Fitting a nanobody to type II secretion system protein J

The site on type II secretion system protein J from Marinomonas poses a problem of mixed chemistry. Its strands and loops set hydrophobic side chains among polar and charged ones, so a binder must cover greasy surface while finding partners for any polar groups it shuts away from water. All structures and outcomes here come from computation, and none is a measurement.

The target sequence is: MSDTTADHTKELNQISRAMNWLERDVTQYIGKPIRNELGETLPSLVVADQALSFTHLGRSNALDKTQSQLQRVAYQVVNNGLQRVVWPVLDQVESSTPQIQKLTSATRFSVQVLTTEGWYEQWPINSSLPGQERSSIAIALRITLDTPRFGGITRLFELPRGVSTQRKGEQ

The starting nanobody is: QVQLVESGGGLVQPRGSLRLSCAASGFTSRLYVTSWYRQAPGKEREMVSTIIGILGDTNYSDSVKGRFTISRDNAKNTVYLHMNSLKPEDTAVYYCNARNYDLDPWGQGTQVTVSS

Co-folded model of the target and the binder:
């Protein structure tokens, strides 16, 4: 267990890189539901149990079409580390497994969703019965990461508007 | 300590069904990526199906798509593989694996034999 200036700098760099990953992923958020291999529609954004997942454009490459590069990403703390999990979203993932990386040491990962109707710690909202879920639009994510040396670090990440948002009359 | 225990294998006739179970202890399966693999004699281990715990997203190899279904029961901390329309080619030892960035535990395997 080390607590030198070098250890503090290393942790700060890891936290900074973790926040940059979050910003990059959220900036590329695609508000389009996906279908799993059972034909079930999955929400474009899920916040539950201190975990975050969403669909995003995983790659921007002038040589390749980005349409086939839609990915699903998830963030959560496991074993005192913030992990990022990525896998392809399309209808086919044959023999591949998701990519998993540790971003930084963390004890807790908290997400609040800013909507047109206030803040929620869960998304989608469980009033998902037909006719009741149309009233809220996710605008931003407020993310707090509890770190060993620097306590809670909070940042706000705006979700892109208008892209692939699925509301009646908006497409 | 993270542990995985498979069960539910056995001998079955072609076109029969089996349900395999992967019970986890020492962790919550909803926080892991859980996969079923299988290995037939003389062949390499191959992925059969994957479920992502918190999300419930699933993937299947082409050889089992439409016949096998992976699911989870978070209350029992167990992942299932429902195998239908079984073929002799499905004969293998089936292993369950759960992963996060830190750990990659495997179960001991359970034998599935489909009579020819």
């Amino acid at each position: 267990m080390s607590d030198t200036t070098a250890d503090h700098t290393k942790e700060l760099n890891q936290i900074s890189r973790a926040m940059n990953w979050l910003e990059r992923d959220v900036t590329q958020y695609i508000g389009k539901p996906i279908r799993n291999e059972l034909g079930e529609t999955l929400p474009s954004l899920v916040v539950a149990d201190q975990a975050l997942s969403f669909t995003h454009l995983g790659r921007s490459n002038a040589l390749d079409k980005t349409q086939s590069q839609l990915q699903r990403v998830a963030y959560q703390v496991v074993n005192n580390g913030l992990q990022r999990v990525v896998w392809p979203v399309l209808d086919q993932v044959e023999s591949s497994t998701p990519q998993i990386q540790k971003l930084t040491s963390a004890t807790r990962f908290s997400v609040q969703v800013l909507t047109t109707e206030g803040w929620y710690e869960q998304w989608p909202i469980n009033s998902s019965l037909p006719g009741q879920e149309r009233s809220s639009i996710a605008i931003a994510l407020r993310i707090t990461l509890d770190t060993p040396r620097f306590g809670g670090i909070t940042r706000l990440f705006e979700l892109p508007r208008g892209v692939s948002t699925q509301r009646k009359g908006e497409q | 300590q993270v542990q995985l225990v498979e069960s539910g294998g056995g001998l079955v006739q072609p076109r029969g069904s089996l349900r395999l179970s992967c019970a986890a202890s020492g962790f919550t399966s909803r926080l892991y990526v859980t996969s079923w693999y299988r290995q037939a004699p003389g062949k390499e281990r191959e992925m059969v199906s994957t479920i992502i715990g918190i999300l419930g997203d699933t993937n299947y190899s082409d050889s089992v798509k439409g016949r096998f279904t992976i699911s989870r029961d978070n209350a029992k901390n167990t992942v299932y593989l429902h195998m239908n329309s079984l073929k002799p080619e499905d004969t293998a030892v089936y292993y369950c694996n759960a992963r996060n960035y830190d750990l990659d535990p495997w179960g001991q395997g359970t034998q599935v034999t489909v009579s020819s």

Residues are numbered sequentially along each chain. Every change is made to the binder, whose binding loops are CDR1, CDR2 and CDR3. Each design is built from and compared with the reference, meaning the best design so far.

Ile54 in CDR2 rests against target Asp49. What follows from Ile54Leu, which moves a branch in the side chain?

Result: The design is predicted to bind worse, and Ile54 stays. The variant cannot be placed on the target with confidence, so no reliable contacts explain the loss.

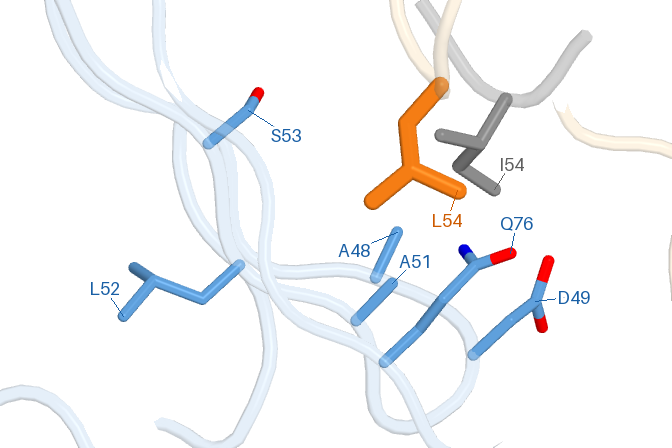
Ile54Leu is laid onto the earlier pose near target Asp49, Ala51 and Gln76, with the old side chain gray, the new one orange and target residues blue. Here and below, any dashes link polar atoms that lie close in one sampled model; the description keeps to bonds found in a majority of the models.

Ser29 in CDR1 makes no lasting contact with the target. What does an aromatic ring do here, in Ser29Phe?

Result: There is a large predicted gain, and this design becomes the reference. Phe29 has no lasting contact either, but binder Leu31 now touches target Val78, and binder Ile54 lies against target Gln76 and forms a backbone hydrogen bond to it. The ring may act indirectly, by shaping how the loops sit.

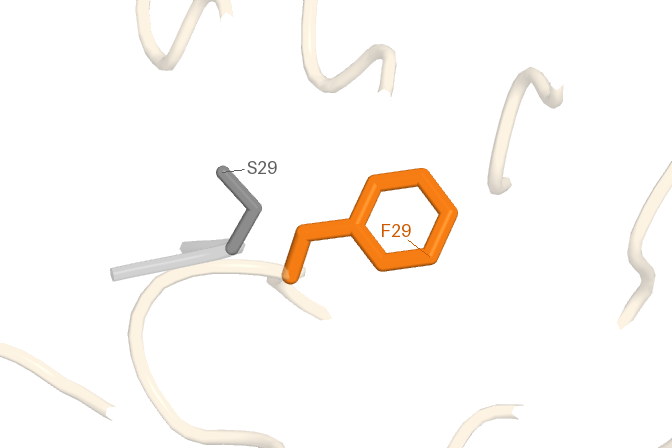
Ser29Phe is shown with no target residue near enough to draw.

Tyr101 in CDR3 hydrogen bonds to the target backbone at Val78, Asn79 and Gly81, and lies against target Val78, Gly81, Gln83, Gln101 and Lys102. Its own backbone bonds to Gln83. How does Tyr101Ser fare?

Result: Predicted binding is greatly reduced, so tyrosine stays. Ser101 keeps only the backbone bond to Gln83 and the contact with Lys102. Serine has a hydroxyl too, but is probably too short to reach the same partners or fill the ring's space.

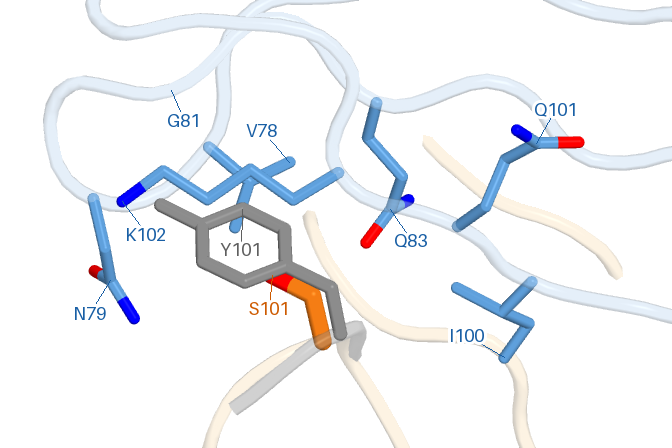
Tyr101Ser is shown with target Val78, Asn79, Gly81, Gln83 and Lys102.

Next door, binder Asn100 touches target Val78. What is the effect of Asn100Arg?

Result: The design ranks far worse and is set aside. No dependable bound arrangement emerges, so it is only a guess that arginine's bulk or charge fits poorly.

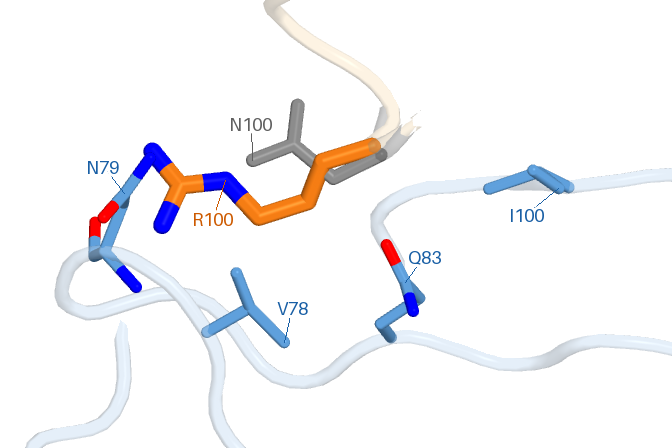
Asn100Arg is laid onto the earlier pose beside target Val78, Asn79, Gln83 and Ile100.

Binder Tyr101 bonds to the target backbone and touches target Lys102. What does an acid do there, in Tyr101Glu?

Result: The predicted loss is large, and the reference stands. Glu101 touches target Gln101 and Lys102 and bonds to the latter's backbone, but the bonds to Val78, Asn79, Gly81 and Gln83 are gone. A carboxylate has neither a ring nor a hydrogen to donate, which likely makes it a poor substitute.

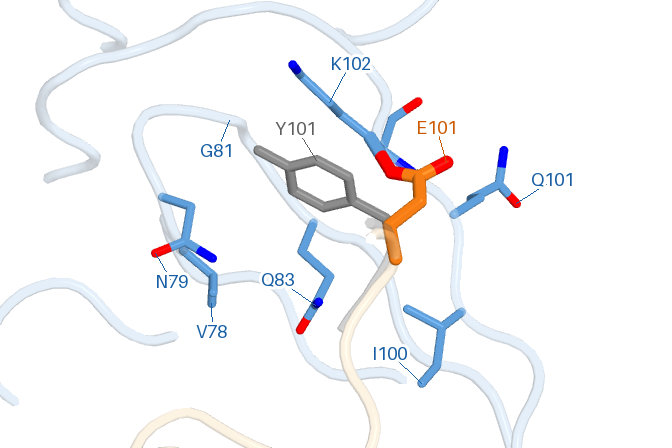
Tyr101Glu is shown with target Val78, Gln83, Gln101 and Lys102.

Asp57 of CDR2 hydrogen bonds to target Ser53 and touches target Trp87. What happens when Asp57Glu lengthens the acid by one carbon?

Result: The change is predicted to improve binding and enters the reference. Glu57 keeps both interactions, adds contact with target Leu42 and Arg72, and forms a salt bridge with that arginine. The extra length probably lets it reach the positive charge without leaving Ser53.

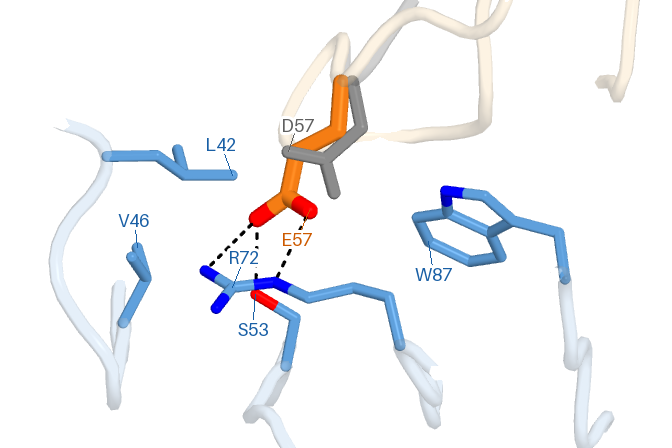
Asp57Glu is shown with target Leu42, Ser53, Arg72 and Trp87.

Leu55 in CDR2 nestles against target Val46, Ala48, Ala51, Leu52 and Ser53. How does Leu55Asp compare?

Result: It is predicted to bind far worse and is dropped. The binder shifts, and Asp55 bonds to target Ser53, touches Trp87 and pairs with Arg72, while binder Glu57 loses its salt bridge. The new acid seems to abandon a largely hydrophobic patch only to compete for a partner already engaged.

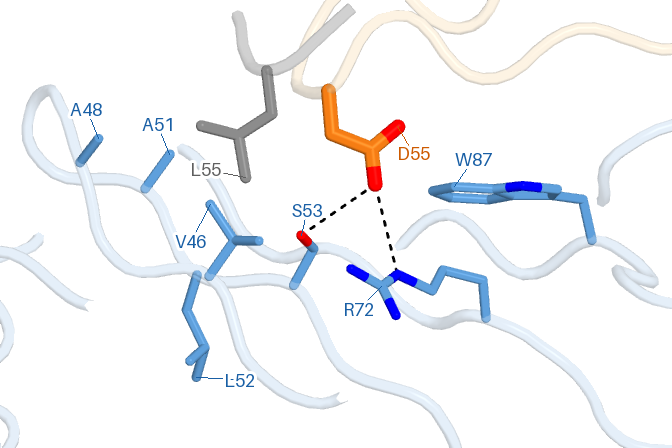
Leu55Asp is shown with target Val46, Ala48, Leu52, Ser53, Arg72 and Trp87.

Asn59 in CDR2 leans on target Trp87. What comes of Asn59Met?

Result: Predicted binding is improved, making this the reference. Met59 touches target Pro98 as well as Trp87. A flexible, nonpolar side chain plausibly suits these rings better than a short amide does.

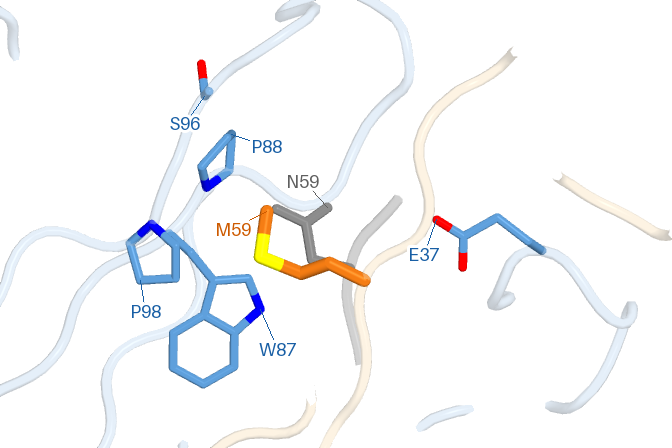
Asn59Met is shown with target Trp87, Pro88 and Pro98.

Binder Tyr101 still lies among target Val78, Gly81, Gln83 and Lys102, with its hydrogen bonds intact. What does Tyr101Lys do?

Result: The design ranks far worse and is discarded. Lys101 retains only contact with target Lys102. Lysine can donate hydrogen bonds, but its flexible chain probably cannot mimic the ring, and it brings like charges together.

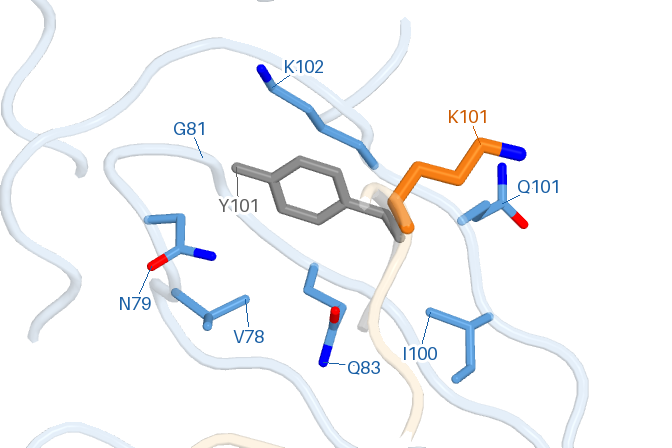
Tyr101Lys is shown with target Val78, Gly81, Gln83 and Lys102.

Gly53 in CDR2 just grazes target Gln76. What happens when Gly53Asp gives it a side chain?

Result: The change is predicted to impair binding, so glycine stays. Binder Asp53 bonds to target Ser53 and touches Trp87, and its neighbours gain some contacts. However, binder Leu31 and Ile54 lose their backbone bonds to target Gln76, and Leu31 leaves Val78. Making room for the side chain may pull the loops out of alignment.

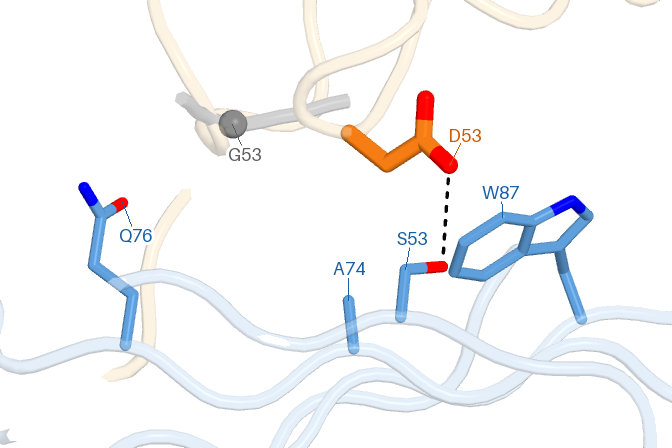
Gly53Asp is shown with target Ser53, Ala74, Gln76 and Trp87.

Arg99 in CDR3 bonds to the backbone of target Pro98 and rests on target Ile100. How does Arg99Lys fare?

Result: Predicted binding is essentially unchanged, and the reference keeps arginine. Lys99 touches Ile100 without the hydrogen bond, suggesting that this bond matters little.

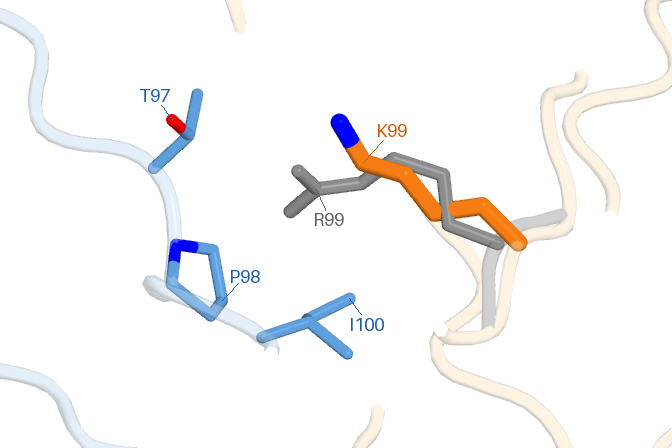
Arg99Lys is shown with target Thr97, Pro98 and Ile100.

Binder Asn100 sits against target Val78. What follows from Asn100Asp, an acid of similar shape?

Result: The design ranks about the same and is not adopted. Asp100 keeps the contact and bonds to target Asn79, while binder Tyr32 and Ile52 reach target Val78 and Val85, respectively. The cost of drawing a charge out of water may offset these additions.

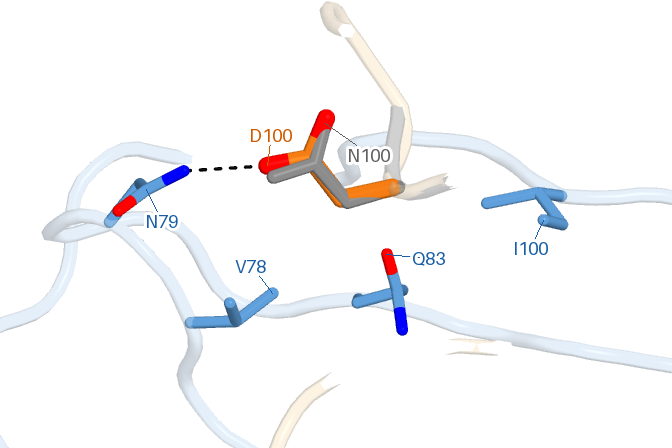
Asn100Asp is shown with target Val78, Asn79 and Gln83.

Binder Arg99 meets target Ile100 and the Pro98 backbone. What does the hydrophobic change Arg99Ile do?

Result: It brings a predicted loss, and arginine stays. Ile99 keeps only the Ile100 contact, just as lysine does, so contacts do not explain the difference. Length, flexibility or positive charge may matter here.

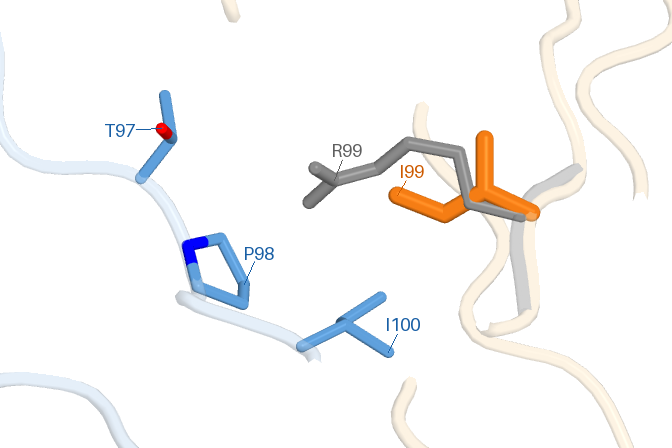
Arg99Ile is shown with target Thr97, Pro98 and Ile100.

Leu31 in CDR1 touches target Val78 and makes a backbone bond to target Gln76. What is the effect of Leu31Tyr?

Result: Predicted binding stays about level, and leucine is retained. Tyr31 makes the same contacts, so the ring appears to add little.

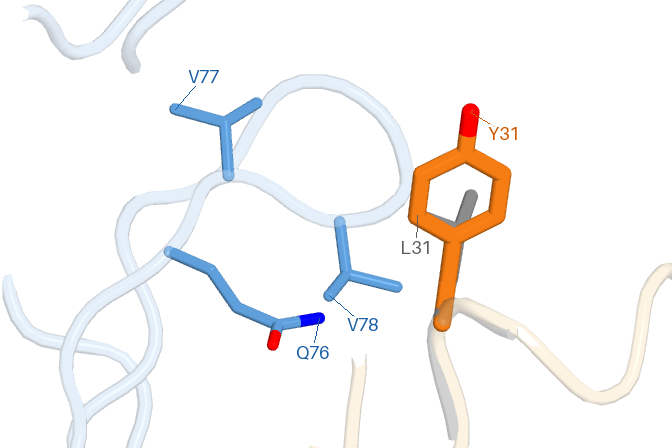
Leu31Tyr is shown with target Gln76, Val77 and Val78.

With binder Leu31 still engaging target Gln76 and Val78, how does Leu31Ile compare?

Result: It ranks about equal to the reference, which stands. Ile31 preserves both interactions, and binder Met47 and Ile52 gain contact with target Thr97 and Val85, respectively. The position is probably tolerant because its hydrogen bond comes from the backbone.

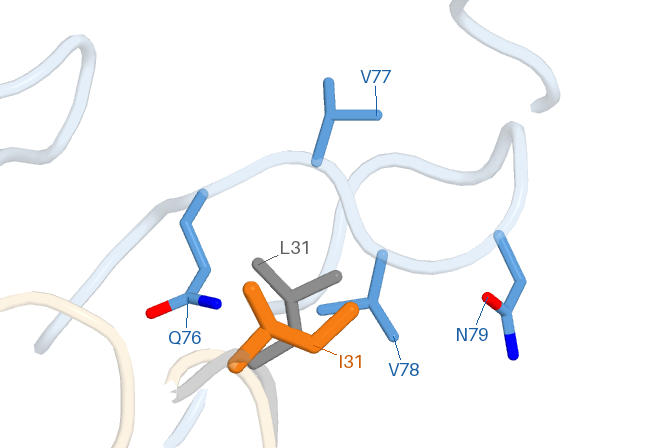
Leu31Ile is shown with target Gln76, Val78 and Asn79.

Binder Tyr101 bonds to the backbone of target Val78, Asn79 and Gly81 and touches Gln83 and Lys102. What happens with Tyr101Arg, which offers a flat group of hydrogen bond donors?

Result: The design is predicted to bind far worse, and tyrosine remains. Arg101 touches only target Lys102. As with lysine, the likely causes are a mismatched shape and a neighbouring positive charge.

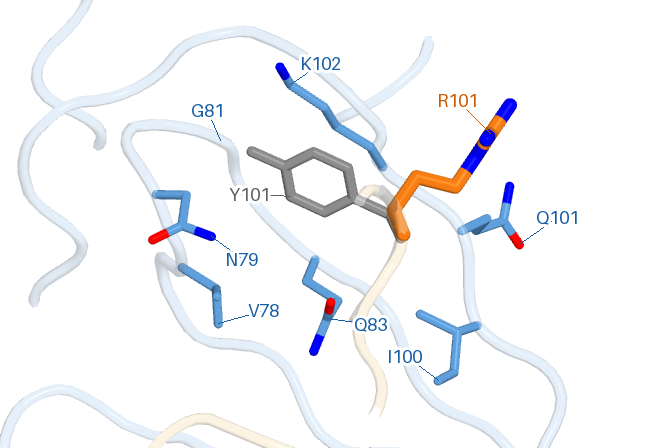
Tyr101Arg is shown with target Val78, Asn79, Gly81 and Lys102.

The best design overall carries Ser29Phe, Asp57Glu and Asn59Met. It is predicted to bind far better than the start, with a confidently modelled interface.

Its sequence is: QVQLVESGGGLVQPRGSLRLSCAASGFTFRLYVTSWYRQAPGKEREMVSTIIGILGETMYSDSVKGRFTISRDNAKNTVYLHMNSLKPEDTAVYYCNARNYDLDPWGQGTQVTVSS

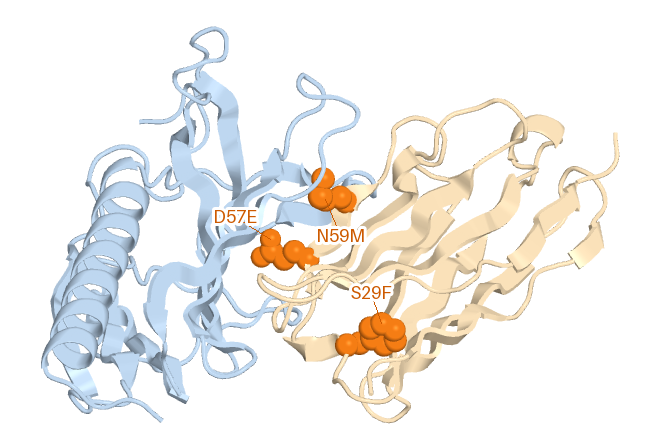
The final complex shows the target in pale blue and the binder in pale orange, with side chains that differ from the start as orange spheres.

The predictions favor a binder anchored by Tyr101, whose ring and hydroxyl meet the target around Val78 to Gln83, and by hydrophobic Leu55 on the patch around target Val46 and Leu52. They favor an acid at binder position 57 long enough to reach target Arg72, nonpolar methionine at 59 against target Trp87 and Pro98, and phenylalanine at 29, apparently as indirect support for the loops. They also favor keeping binder Gly53 and Ile54, along with the backbone bonds to target Gln76.

There is some freedom in the binder: position 31 accepts leucine, isoleucine or tyrosine, 99 accepts arginine or lysine, and 100 accepts asparagine or aspartate. The predictions disfavor serine or charged residues at 101, aspartate at 53 or 55, leucine at 54, isoleucine at 99 and arginine at 100.